# Reviewing a minibinder against an AsnC-family regulator

The starting design is a 72-residue minibinder that lays its first strand alongside a strand of the target, an AsnC-family transcriptional regulator from Methanocella. The target sequence may represent a single domain.

Target: MDSIDQTIIEKLSRDSRTHCTEIASELGVATSTVHKRVNQLYNDGVIEQFTIILDPKKTGMPLTTFIGINVDENYKAEIIAKLKSLKNVLEVYEILQPYDIFIKVRTSDMSELKDSVLRVLDNTDGVISSSSIITTIRHKERTCVLGDQ

Starting design: MSILELLERGYSLTMHYDRKKGFRYEVKAPGKAPVLVQAKSNSLDIELVESLFRDVAEEGKVSDDFTIIERN

The structures are computed, and each change in binding is a model's judgment of the interface, with nothing measured.

Binder Leu13, Met15, Tyr17 and Arg19 form backbone hydrogen bonds with target Ile134, Ser132, Ser130 and Ile128, respectively. Beside this pairing, binder Ile3, Met15 and Ile46 gather around target Met110, while binder Glu8 forms a salt bridge with target Lys57.

## L4V/L13I/L44K

Binder Leu4 rests on target Pro62 and Leu63, and binder Leu13 on target Ile134. Binder Leu44 lies against target Lys114 and hydrogen-bonds to it through the backbone. Variant L4V/L13I/L44K is predicted to lower affinity sharply, and no reliable binding pose emerges. Placing a lysine beside target Lys114 may cause repulsion, though the two beta-branched replacements could also contribute.

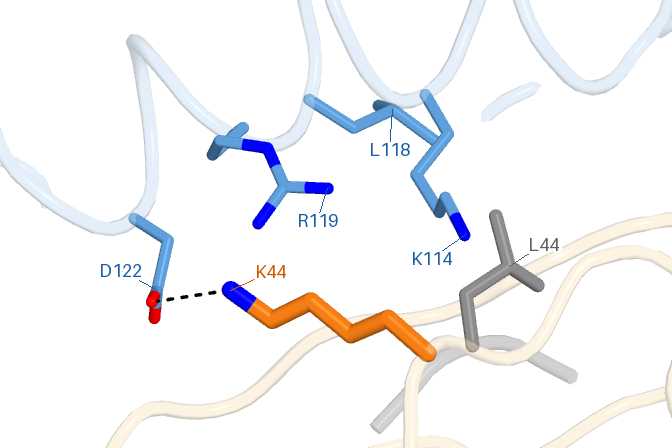
L44K near target Lys114 and Leu118, with the old side chain gray, the new one orange and target residues blue. In every panel, a dashed line is a polar contact in that particular model; a bond that most other predictions lack is treated as absent in the text.

## T14L/R19H

Binder Thr14 grazes target Ser132 and Ile133. Binder Arg19 hydrogen-bonds to the target backbone at Asp122, Thr124 and Val127, and forms a salt bridge with that aspartate. Carrying T14L/R19H, the design is expected to bind more weakly than the start.

Binder Leu14 now packs against target Ile133, while binder His19 retains only the bonds to target Val127 and Ile128. Either replacement could be responsible, and the contacts alone do not settle which.

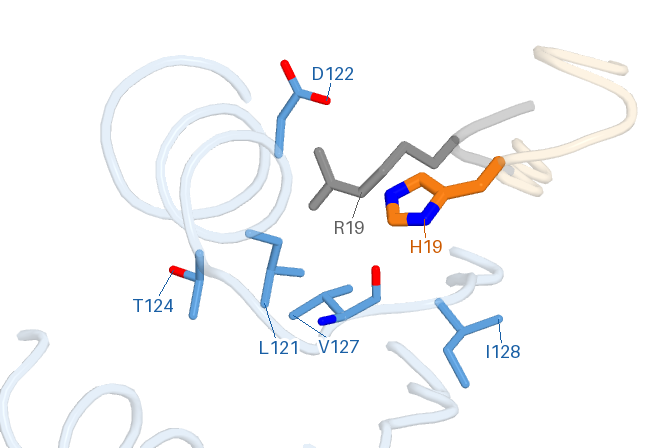
R19H with target Asp122, Thr124, Val127 and Ile128.

## I3M/R19K

This design replaces binder Ile3, which touches target Met110, together with binder Arg19 and its polar network. Following I3M/R19K, modelled binding is essentially unaltered, and the start remains the current lead.

The methionine still meets target Met110, and the lysine keeps the same bonds that histidine did. Losing arginine's other contacts therefore seems insufficient to explain the previous result.

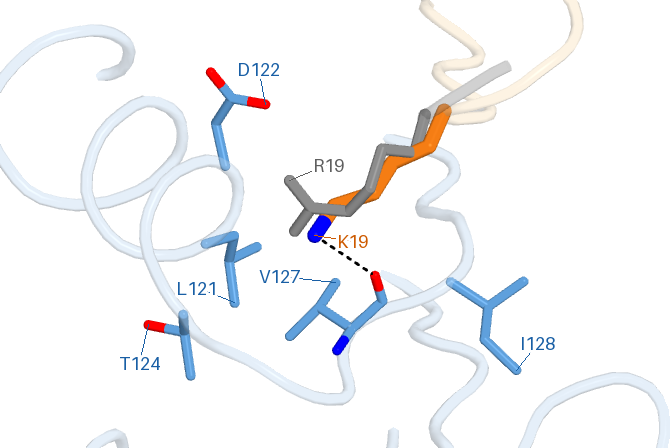
R19K beside target Asp122, Val127 and Ile128.

## E8K/Y17F/R19F

Binder Glu8 pairs with target Lys57, while binder Tyr17 and Arg19 both engage target Asp122. Variant E8K/Y17F/R19F is computed to be strongly affinity-lowering, and its placement on the target is uncertain. Turning a salt bridge into a pair of like charges is a plausible cause, although the other replacements remove polar groups at the same time.

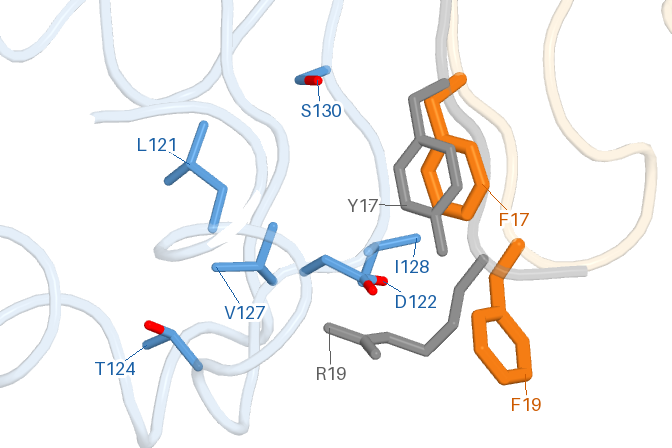
R19F and Y17F laid onto the earlier design's pose, near target Asp122, Ile128 and Ser130.

## R19Q/L44D

Both positions lie in binder loops, Arg19 reaching toward target Asp122 and Leu44 leaning on target Lys114. With R19Q/L44D, the binder is predicted to be far weaker than the current lead, with no dependable pose. Aspartate might seem a natural partner for lysine, but designs with either charge at binder position 44 fare badly, suggesting that nonpolar packing matters more here.

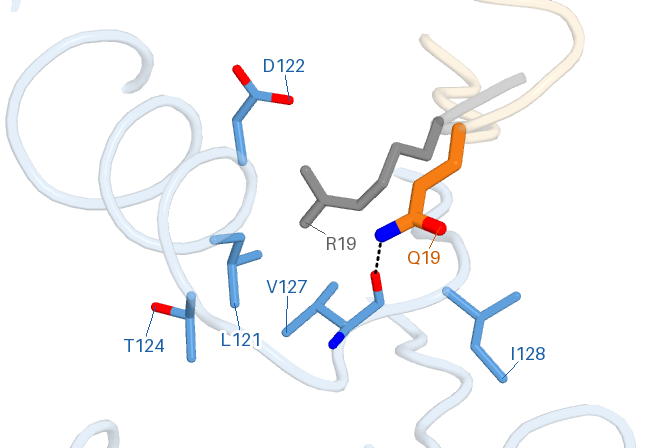
R19Q with target Asp122, Thr124 and Val127.

## L4I/Y17F

Binder Leu4 contacts target Pro62 and Leu63, and binder Tyr17 hydrogen-bonds to target Asp122. Following L4I/Y17F, predicted binding is enhanced, and this design becomes the current lead.

Binder Ile4 touches target Pro62. Binder Phe17 loses the bond to the aspartate but keeps its backbone pairing with target Ser130. Elsewhere, binder Arg19 gains packing against target Ile128, and binder Glu50 against target Met110. The tyrosine hydroxyl appears dispensable, and the gain may come from a small resettling of the interface that cannot be assigned to either replacement alone.

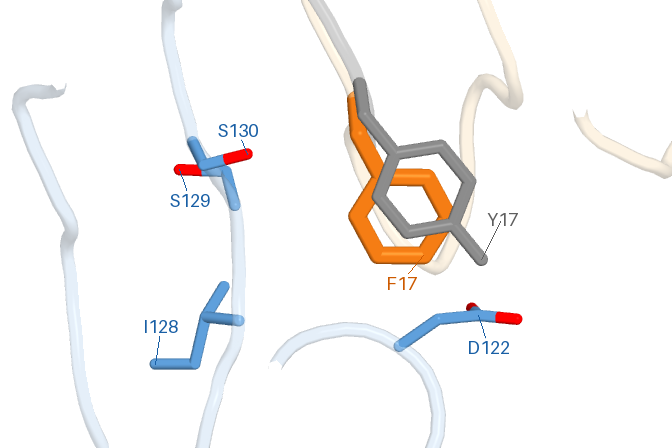
Y17F alongside target Asp122, Ile128 and Ser130.

## R19L/I46V

Binder Arg19 now packs against target Ile128 as well as bonding to the nearby backbone. Binder Ile46, in the second helix, sits on target Met110 and Lys114. Variant R19L/I46V is modelled as affinity-preserving and is not carried forward.

The leucine keeps both packing and backbone pairing with target Ile128, while the valine keeps its predecessor's partners and adds target Ser111. These contacts may be enough to make arginine's side-chain hydrogen bonds optional.

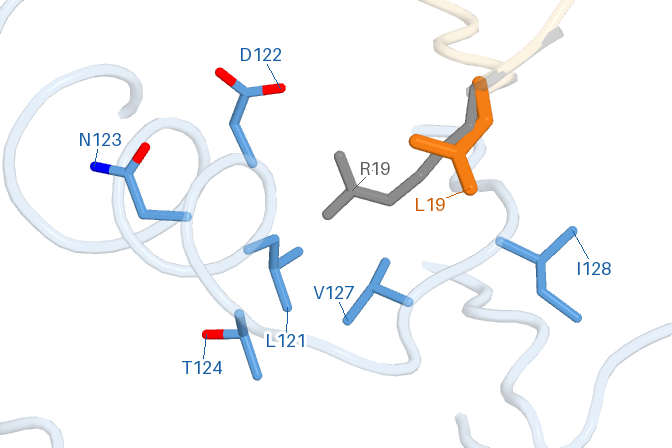
R19L near target Leu121, Asp122 and Ile128.

## L7H/R19P

Binder Leu7, in the first helix, covers target Ile134 and Thr136, and binder Arg19 pairs with the backbone of target Ile128. Carrying L7H/R19P, the binder is expected to be much weaker than the current lead and cannot be placed reliably. Proline lacks an amide hydrogen and could disrupt the pairing, while histidine brings polarity to a largely nonpolar contact.

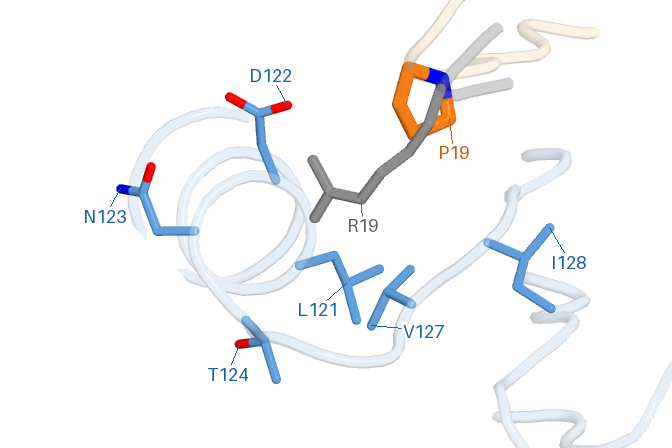
R19P beside target Asp122, Val127 and Ile128.

## L7M/L44I

Binder Leu7 meets target Ile134 and Thr136, while binder Leu44 now spans target Lys114 and Leu118. After L7M/L44I, computed binding is about the same, so the current lead stands.

The methionine keeps only target Ile134, and the isoleucine keeps its packing without the backbone hydrogen bond. Binder Leu13 also loses its backbone bond to target Ile134, and binder Glu50 leaves target Met110. Similarly sized hydrophobic residues seem tolerated, though the contacts do not explain why these losses cost so little.

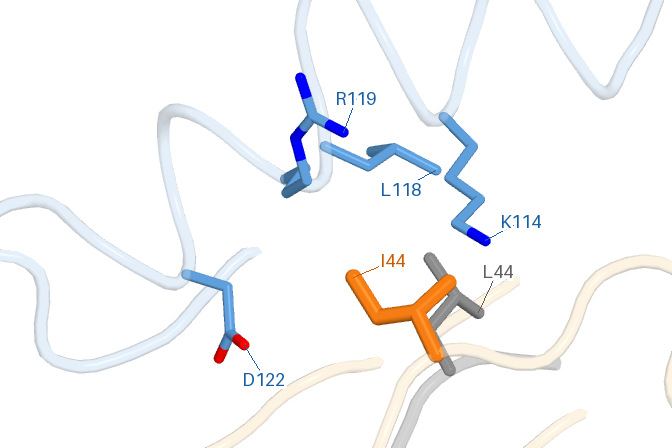
L44I with target Lys114 and Leu118.

## E8L/D18P/I46Q

Binder Glu8 bridges to target Lys57, binder Asp18 lies against target Ser129, and binder Ile46 contacts target Met110 and Lys114. Variant E8L/D18P/I46Q brings a large predicted loss of affinity and no trustworthy pose. Each replacement is a possible cause: leucine removes a charge pair, proline interrupts the pairing strand, and glutamine puts a polar group on a hydrophobic patch.

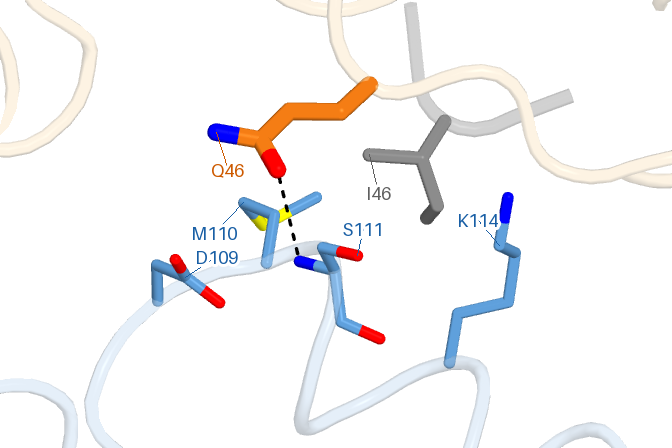
I46Q near target Met110, Ser111 and Lys114.

## I3V/Y11K

In the current lead, binder Ile3 only brushes target Met110, and binder Tyr11, in a loop, has marginal contact with target Thr136. Carrying I3V/Y11K, the design is predicted to be a stronger binder, and both replacements are kept.

The valine packs against target Met110, whereas the lysine remains peripheral. A better fit for the smaller side chain may account for the gain, but the new surface charge could also matter.

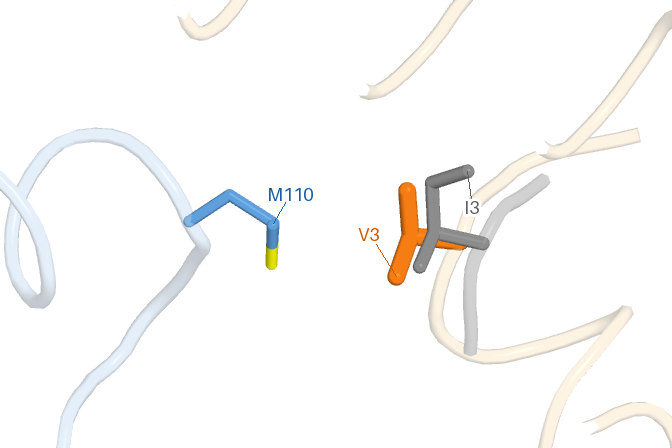
I3V beside target Met110.

## S12G/L36I/I69L

Binder Ser12 skims target Thr136, while binder Leu36 and Ile69, in the third and fourth strands, make no consistent target contact. Following S12G/L36I/I69L, modelled binding is enhanced, making this the current lead.

None of the new residues touches the target steadily, and binder Leu44 loses its backbone bond to target Lys114. The contacts do not explain the improvement, which might arise within the binder's own fold.

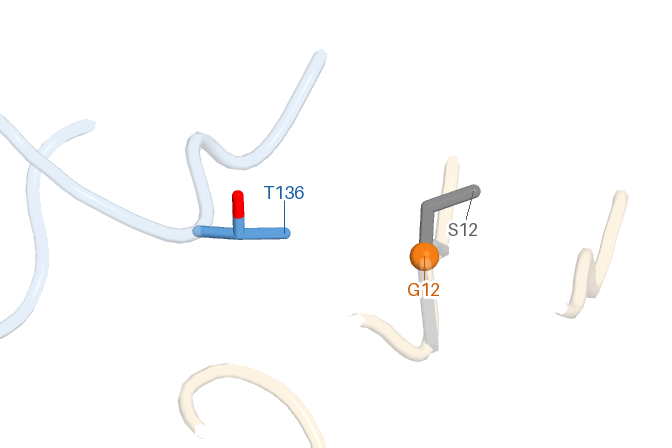
S12G near target Thr136.

## L7W/L44P

Binder Leu7 still lies on target Ile134 and Thr136, and binder Leu44 on target Lys114 and Leu118. Variant L7W/L44P is computed to lower affinity greatly, leaving the pose unresolved. Tryptophan may be too bulky for its site, and proline may distort the loop.

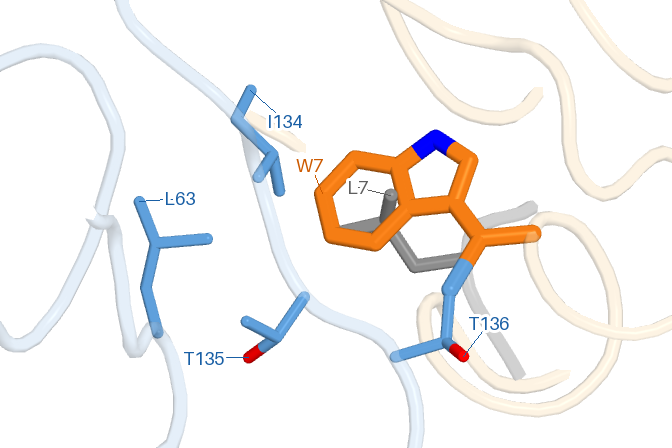
L7W with target Leu63, Ile134 and Thr136.

## L48K/E59N/G60N

Binder Leu48 and Glu59, in the second helix, and Gly60, in the following loop, have no lasting contact with the target. With L48K/E59N/G60N, the binder is expected to be no different from the current lead, which is retained. The new residues also stay off the interface, probably explaining why the changes in charge are tolerated.

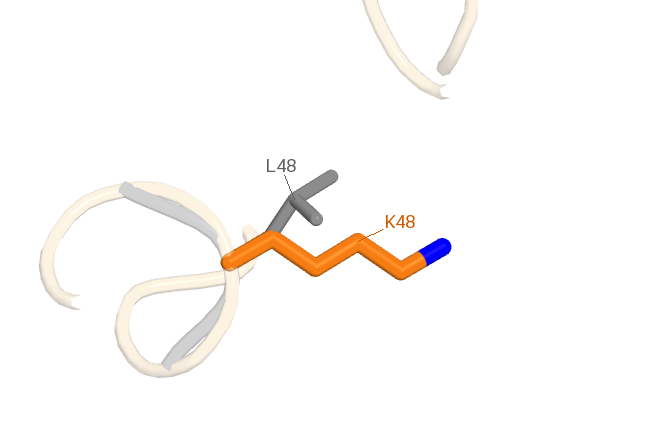
L48K, with no target residue close enough to be drawn.

## D18H/V49I

Binder Asp18 rests against target Ser129, and binder Val49 just reaches target Met110. Following D18H/V49I, predicted binding is little changed, and neither replacement is adopted.

Both positions keep their contacts. Binder Phe17 gains target Leu118 while binder Leu13 loses target Met110, an exchange of packing that may roughly balance.

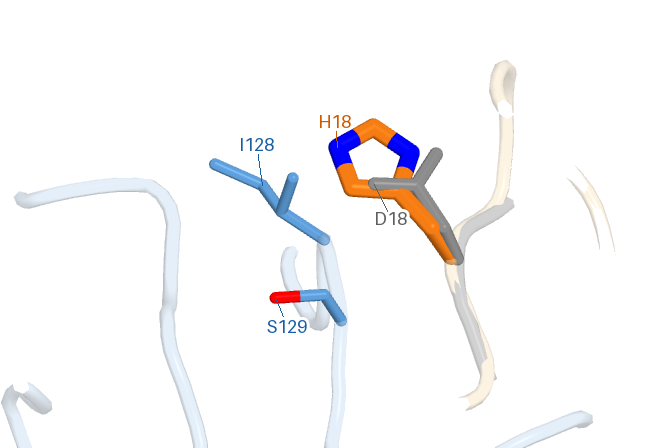
D18H alongside target Ile128 and Ser129.

## T14I/A29R/E70S

Binder Thr14 now packs against target Ile133, whereas binder Ala29, in a loop, and Glu70, in the fourth strand, lack stable target contacts. Variant T14I/A29R/E70S is predicted to preserve affinity, and the current lead stays. The isoleucine meets the same target residue and the other replacements remain unengaged, so the interface apparently gains nothing new.

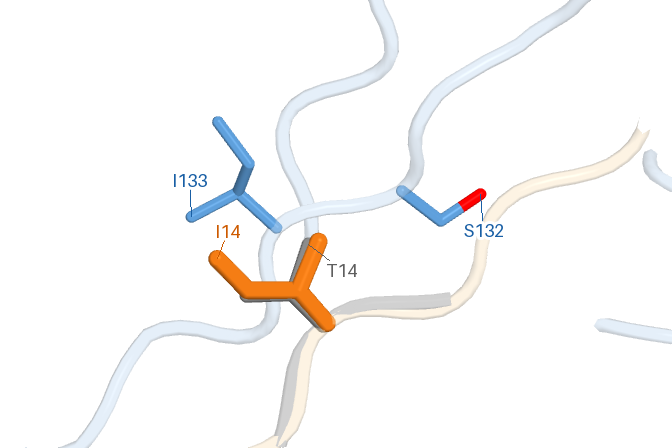
T14I beside target Ser132 and Ile133.

## The final design and what the target favors

The best design overall carries I3V/L4I/Y11K/S12G/Y17F/L36I/I69L. It is predicted to bind far better than the start, with a confidently modelled interface.

Final design: MSVIELLERGKGLTMHFDRKKGFRYEVKAPGKAPVIVQAKSNSLDIELVESLFRDVAEEGKVSDDFTILERN

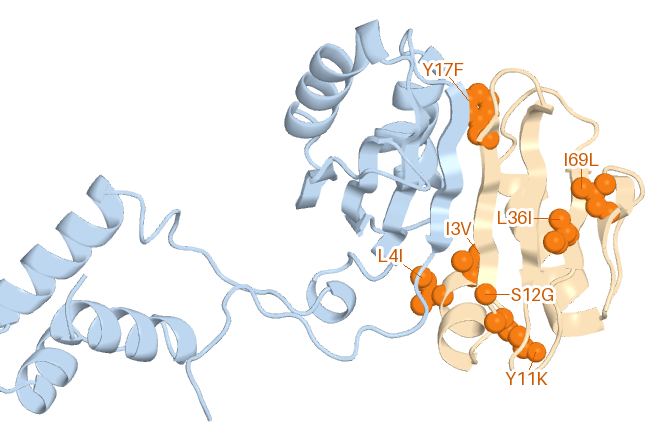
The whole final complex, with the target pale blue, the binder pale orange and side chains that differ from the start as orange spheres.

The predictions favor a binder strand paired with target Ile128 through Ile134, using the backbone at binder positions 13, 15, 17 and 19. Phenylalanine serves at 17, and position 18 accepts aspartate or histidine. Arginine at 19 bonds extensively to the target backbone, yet designs with lysine or leucine hold level. Those with histidine, glutamine or phenylalanine there fare worse, always alongside other replacements.

Around the strand, the predictions favor moderately sized hydrophobic side chains. Binder Val3, Leu13, Met15 and Ile46, joined by Glu50, surround target Met110. Binder Ile4 covers target Pro62 and Leu63, leucine or methionine at binder position 7 meets target Ile134, and leucine or isoleucine at binder position 44 lies over target Lys114 and Leu118. Binder Glu8 is worth keeping opposite target Lys57.

The features to avoid are inferred from combined replacements, so each remains a suspect: charge at binder position 44, a polar residue at 46, histidine or tryptophan at 7, loss of the acid at 8, and proline at 18, 19 or 44.